# A minibinder against a RidA family protein

The target was a RidA family protein from the Terrabacteria group. Its binding site combined an extended loop with neighbouring helices.

Target sequence: MRMVRKQLVTGPAYTKGLGGRIWSPGIRVGPWLFLSGITAVDYKTMKTVGAESGTNMTVPKIDPAAQWRQVLSNIKEIVESAGGTMADVVMANVFVTDMQYYAHYQHIRGEFFEPPYPVCTAVAVRDLVHPDWILEIEAIAYIEGKT

Starting 94-residue binder: GYRLVITVEVSKLKGTKATDKDLKDFKKALKKFIKELQKDFNKAIKDLPLNTAKARLALLYAIYKIVLRAIRRKFPNSGDYNIIIYLEFVPVDN

Predicted starting complex, target first:
């Protein structure tokens, strides 16, 4: 029997129903936790924090700092549900819809991380899945002593 | 027709060295800059056909991207502030 198995880690996202879709917020393989790209959705309400959706007469009204904090809080909740802490996050790759939004990370990341910070790639992409989202982060954590 | 309205809300990010005076000065300068952009955009779009939702949304998203980049170019310290930008078309019937 192989000793390496993947284990679903859901945090609050799994318990709120995903519209019938199977979605893995995180997958645990030994001490490694691999997170899906995480956005600013509040899984209690299923709405995007820091966005008022647009109409045919408006673009979405975006609060960038609110979205950054919600994404990082969602990551924190998933990591903690696996028995880790944000200190266990070793990689955080950042996808933004405009590089103007990346500047917020350098001020906000200290609310969630202590040095040494996770390794990071940051890029601007044309679109994310939902027009209300200005960023998405995929992260990897190493949680020693938990499997 | 339609008129473009651009509004901004500005606050300091936690952990910046920006003072309350810095915020006040930045907010004033940003609002003046946005007012000029709004004027220029309304002049440029005056005669465009905006009678479909598709046309209006496409133009709004294009303008939004331009505004974001213009702010970054004009204000190198803009990353010290949380800037909420709202774009809308308001009907103009005469």
């Amino acid at each position: 029997m192989r000793m390496v198995r993947k284990q679903l880690v859901t945090g609050p996202a799994y318990t709120k129903g995903l519209g019938g879709r199977i979605w893995s917020p995180g997958i645990r393989v030994g001490p490694w936790l691999f997170l899906s790209g995480i956005t600013a959705v509040d899984y209690k309400t299923m709405k995007t924090v820091g966005a008022e959706s647009g109409t045919n007469m408006t673009v979405p009204k975006i609060d960038p700092a609110a979205q950054w904090r919600q994404v990082l809080s969602n990551i924190k909740e998933i990591v903690e549900s696996a028995g880790g802490t944000m200190a266990d996050v070793v990689m955080a790759n950042v996808f933004v819809t405009d590089m103007q939004y990346y500047a917020h990370y350098q001020h906000i990341r200290g609310e969630f991380f202590e040095p040494p910070y996770p390794v990071c790639t940051a890029v601007a992409v044309r679109d994310l899945v939902h027009p209300d989202w200005i960023l998405e982060i995929e992260a990897i954590a190493y949680i020693e002593g938990k499997t | 027709g339609y008129r473009l309205v651009i509004t901004v809300e500005v606050s300091k990010l936690k952990g910046t060295k920006a003072t309350d005076k810095d915020l006040k000065d930045f907010k004033k300068a940003l609002k003046k800059f946005i007012k000029e952009l709004q004027k220029d955009f309304n002049k440029a779009i005056k005669d465009l056909p905006l009678n479909t939702a598709k046309a209006r949304l496409a133009l709004l998203y294009a303008i939004y991207k331009i505004v974001l980049r213009a702010i970054r170019r004009k204000f190198p310290n803009s990353g010290d502030y949380n800037i909420i930008i709202y774009l809308e078309f308001v009907p103009v019937d005469n």

The binder's second strand paired with target M57 and V59, its second helix lay against the same loop, and its own loops reached target H104 and H107. All structures and binding effects described here were predicted, and none was measured. Each round introduced mutations into the reference, the best binder up to that point.

## The target loop and the histidine patch

Round 1 combined R56K, L57M and F89I, and predicted affinity decreased. Binder positions 56 and 57 still met target M57 and N56, respectively, while I89 kept the backbone pairing and added side-chain contact with target M57. These contacts did not explain the decline.

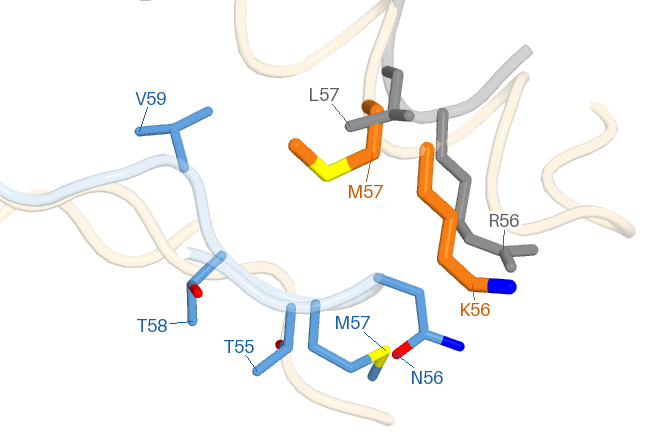
L57M and R56K near target N56 and M57, with old side chains gray, new ones orange and target residues blue. Dashes in these pictures mark polar contacts in a single prediction; the description keeps to bonds found in a majority of the models.

With E9P, S78V and F89Y in round 2, predicted affinity decreased sharply. The complex could not be modelled reliably. Binder E9 had formed a salt bridge with target K61, and proline, which lacks a backbone NH, may also have disturbed the first strand.

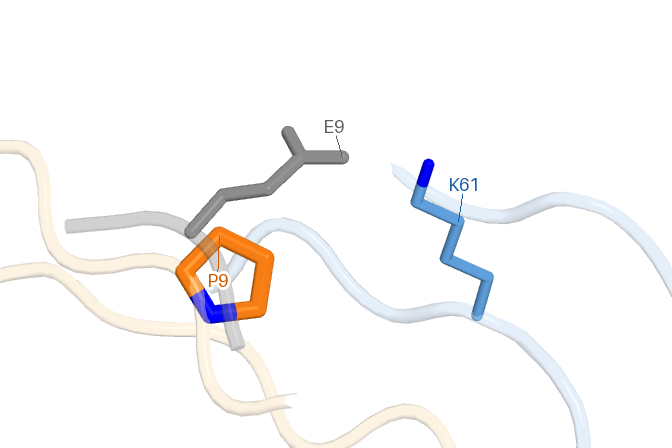
E9P near target K61, with the variant overlaid on the earlier pose.

Round 3 brought L13F, L57K and I85W, and predicted affinity increased, making this the reference. Binder L13 had touched target H104 and H107; the larger phenylalanine also reached A65 and I108, plausibly filling the patch better. Binder K57 stayed against target N56, W85 remained peripheral, and R72 gained a salt bridge with target D98. No mutation could be credited alone.

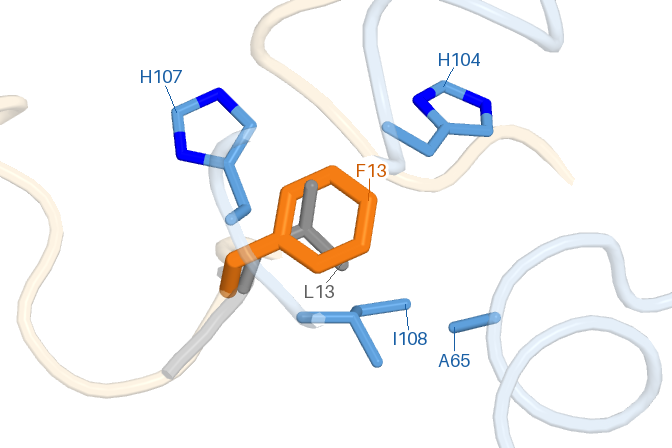
L13F among target A65, H104, H107 and I108.

F13E, Y64R and R72F followed in round 4, with a large decrease in predicted affinity. Binder E13 paired with target R69 but left A65, H104 and I108. Position 64 lost its hydrogen bond to target Y101, and position 72 its salt bridge to target D98. New charge pairs apparently could not compensate.

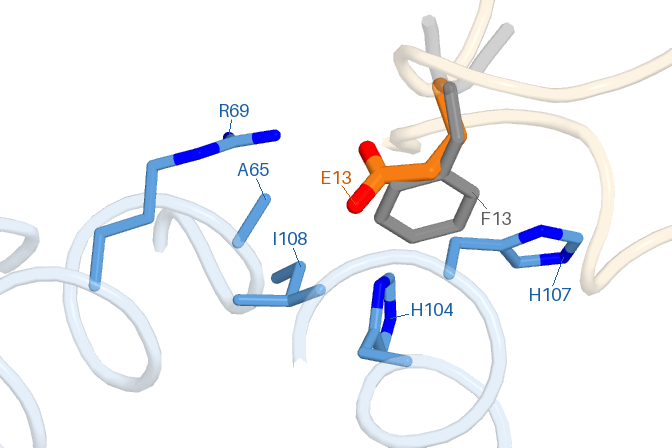
F13E near target A65, R69, H104, H107 and I108.

Round 5 tested R56L, Y61V and N82K: predicted affinity decreased steeply, and the binder's placement became uncertain. Binder N82 had hydrogen-bonded to target D63 and the A65 backbone, a geometry lysine might not reproduce. Valine also removed the ring that had covered target V59 and P60.

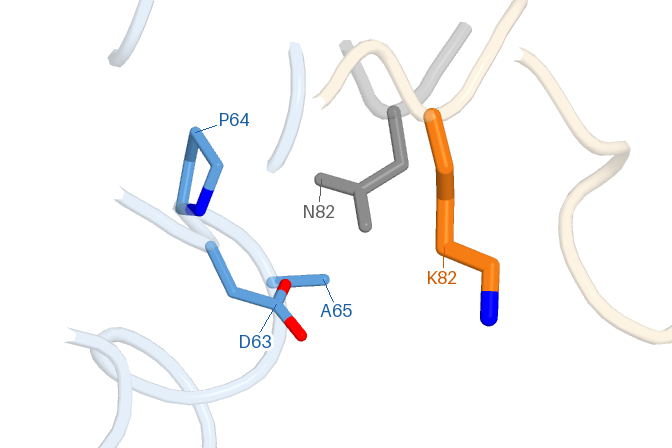
N82K beside target D63, P64 and A65.

After F13I, A53M and Y64E in round 6, predicted affinity decreased. Binder I13 reached the target histidines but not A65 or I108, and E64 lost the hydrogen bond to target Y101; M53 stayed against target N56. Losing the aromatic rings may have loosened the fit.

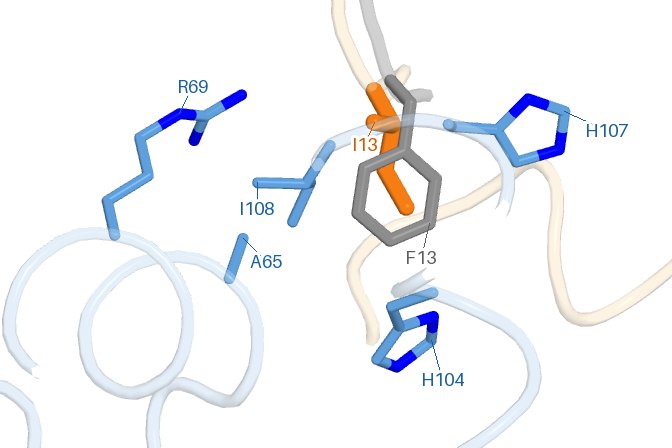
F13I near target A65, H104, H107 and I108.

## The paired strand and its surroundings

Round 7 introduced K14S, V67T and Y86H; predicted affinity increased, and all three were carried forward. Binder positions 14 and 67 had no persistent target contact before or after, and H86 touched target K61 more lightly than tyrosine had. Binder L60 gained contact with target V59, and I84 with target I62, suggesting an indirect improvement in fit.

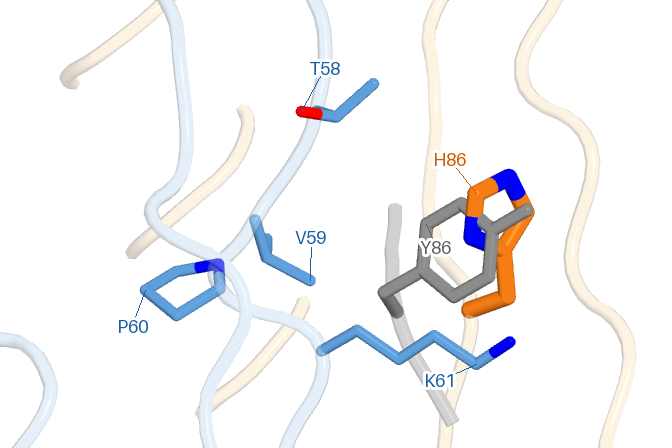
Y86H alongside target T58, V59, P60 and K61.

In round 8, D40A, E88Q and F89L left predicted affinity essentially unchanged, so the reference stayed. Binder position 40 lay away from the interface, Q88 still rested against target T58, and L89 preserved both backbone and side-chain contact with target M57.

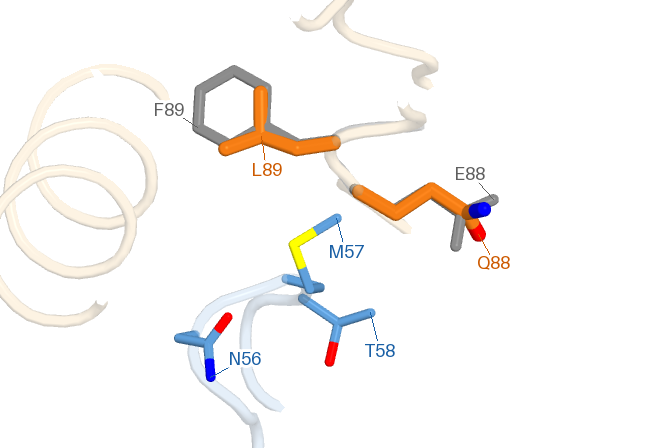
F89L and E88Q beside target N56, M57 and T58.

Round 9 paired R56Q with E88Q and F89L, and predicted affinity decreased. Binder Q56 retained arginine's hydrogen bond to target N56 and its contact with M57. Comparison with round 8 pointed to R56Q, although D40A was also absent. Arginine's length or charge may have mattered.

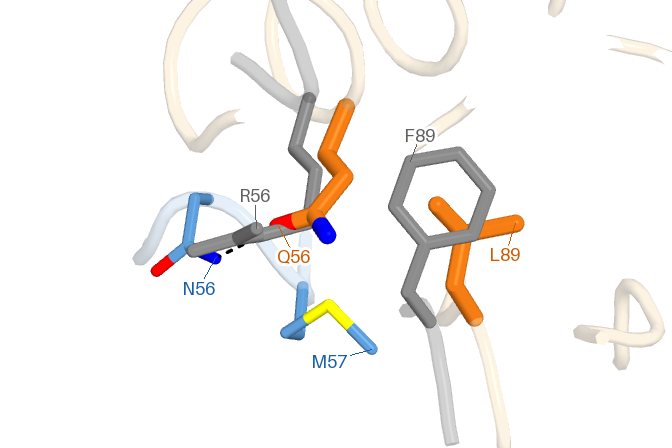
R56Q and F89L near target N56 and M57.

For F13M, R69Y and I84V, in round 10, predicted affinity decreased. Binder M13 and V84 kept their predecessors' partners, and Y69 only grazed target D98, as arginine had. Binder L60 lost contact with target V59. A flexible methionine and a shorter valine may have filled the same spaces less snugly.

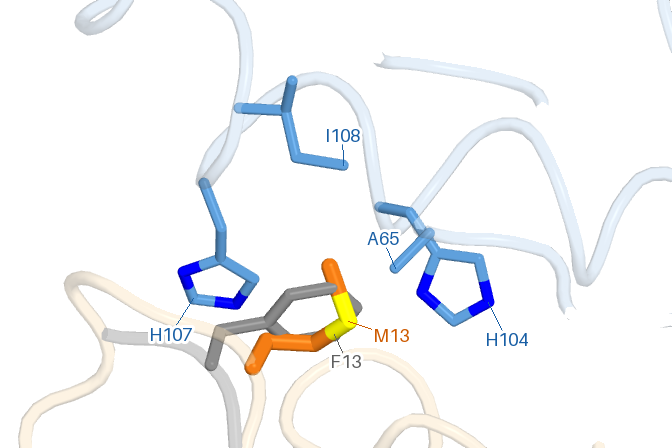
F13M among target A65, H104, H107 and I108.

Round 11 combined F13E, Y61R and H86R, giving a pronounced decrease in predicted affinity. Binder E13 hydrogen-bonded to target H104 but lost A65. Binder R61 left target P60 for a salt bridge with D127, close to the like-charged R126, while R86 lost touch with target K61. Trading rings for charges again appeared costly.

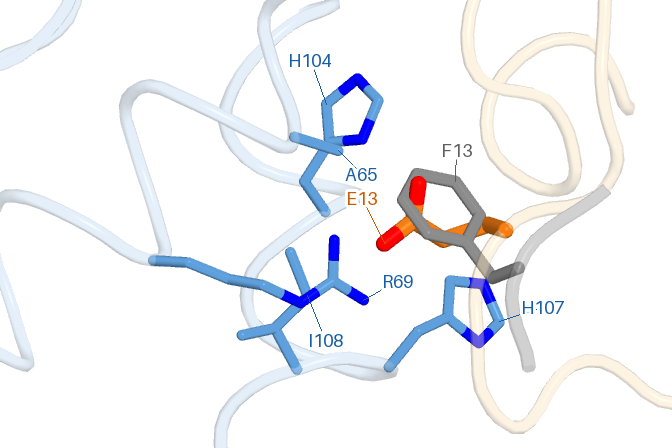
F13E near target A65, R69, H104, H107 and I108.

With A53E, I84F and H86F in round 12, predicted affinity decreased greatly, and no dependable binding arrangement emerged. Binder A53 had sat against target N56, and I84 along target K61, I62 and D63. Bulkier replacements may have crowded these sites.

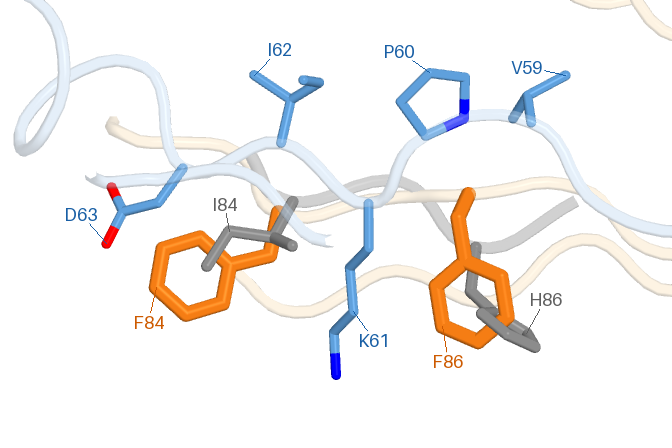
I84F and H86F along target V59 to D63.

Round 13 tried F13L, R56E and I84A, and predicted affinity again decreased sharply. The modelled complex was too uncertain to assign contacts. The mutations shrank binder side chains facing the target's histidine patch and I62, and reversed the charge beside target N56; any could have contributed.

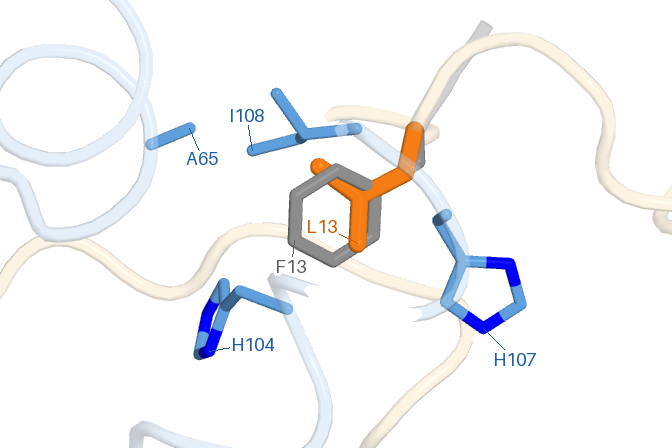
F13L near target A65, H104, H107 and I108.

## The M57 end of the loop and the D98 edge

L59V, E88Q and F89Y made up round 14. Predicted affinity increased, and this became the reference. Binder position 59 had no lasting target contact, Q88 remained against target T58, and Y89 held target M57 as phenylalanine had, so contacts offered no clear explanation. F89Y had also appeared in round 2, suggesting that its companions caused that decrease.

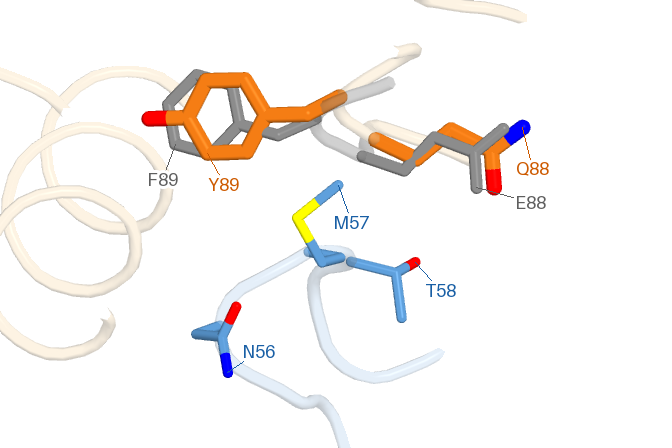
F89Y and E88Q beside target N56, M57 and T58.

Round 15 brought K57E, L68V and Y89R, and predicted affinity decreased substantially. Binder E57 shifted from target N56 to M57, and R56 lost its hold on target N56. Binder R89 no longer paired with the target M57 backbone. Closer contact of V68 with target D98 and Y101 apparently did not offset this fraying.

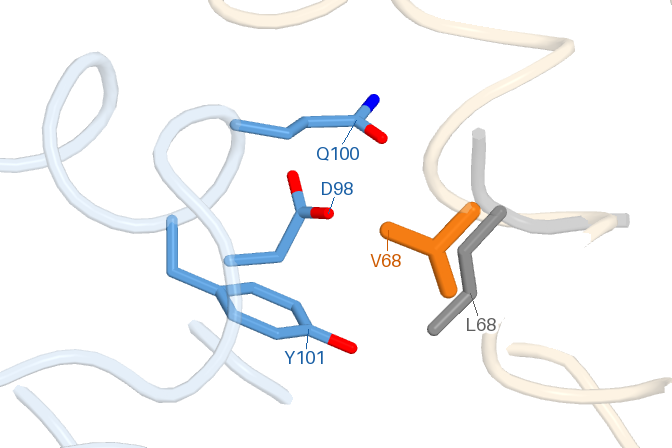
L68V near target D98, Q100 and Y101.

After E9K, L68D and D80G in round 16, predicted affinity held about level, and the reference was retained. Binder position 9 lost its salt bridge to target K61, and position 80 its hydrogen bonds to target Q106 and H107. Binder D68 hydrogen-bonded to target Q100 but approached the like-charged D98. New bonds from binder S14 to target E111 and binder G15 to target H107 may have balanced the losses.

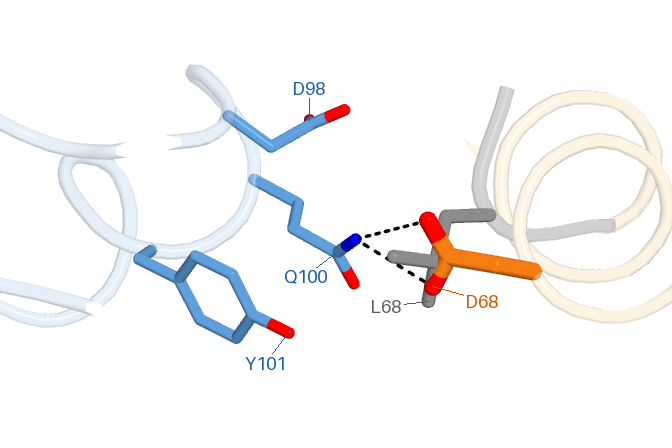
L68D near target D98, Q100 and Y101.

Round 17 combined L60K, L87D and Y89L, producing a large decrease in predicted affinity and no trustworthy complex. Binder L60 had covered target M57, T58 and V59, while L87 paired with and lay against target V59. Burying charges there was the likelier problem, since leucine at 89 had been tolerated in round 8.

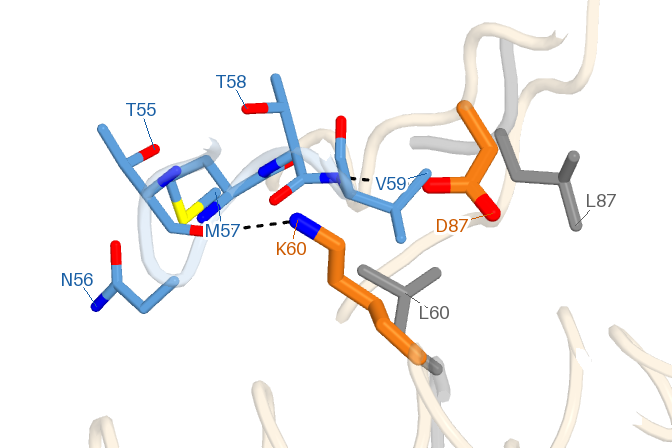
L60K and L87D beside target T55 to V59.

## The interface as a whole

The best design came from round 14 and carried L13F, K14S, L57K, L59V, V67T, I85W, Y86H, E88Q and F89Y. Its predicted affinity was far higher than at the start, and its interface was modelled with confidence.

Final binder: GYRLVITVEVSKFSGTKATDKDLKDFKKALKKFIKELQKDFNKAIKDLPLNTAKARKAVLYAIYKITLRAIRRKFPNSGDYNIIWHLQYVPVDN

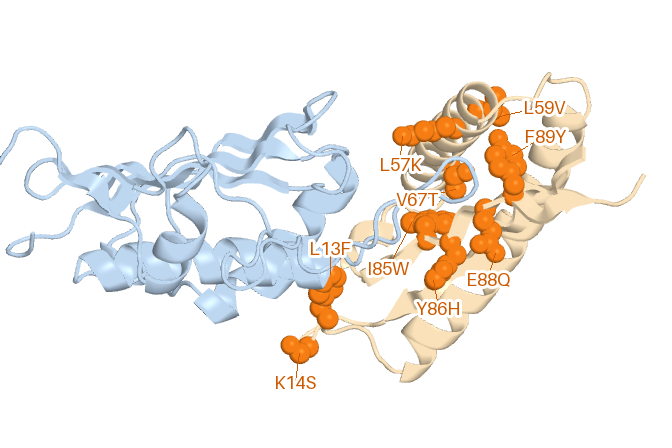
The final complex, with the target pale blue, the binder pale orange and side chains that differ from the start as orange spheres.

Because mutations came in groups, individual preferences remained inferences. The predictions favored backbone pairing of binder positions 87 and 89 with target V59 and M57, supported by leucines at 60 and 87, tyrosines at 61 and 64, and an uncharged, bulky residue such as tyrosine at 89. They also favored phenylalanine at binder position 13 against target A65, H104, H107 and I108, and isoleucine at 84 along target K61 to D63.

Among polar contacts, the predictions favored binder R56 beside target N56, binder N82 at target D63 and A65, and binder R72 opposite target D98. Binder E9 and D80 seemed more replaceable. The changes to avoid were charges in the nonpolar contacts, loss of the ring at 13, larger or smaller side chains at 84, and disruption of the strand pairing.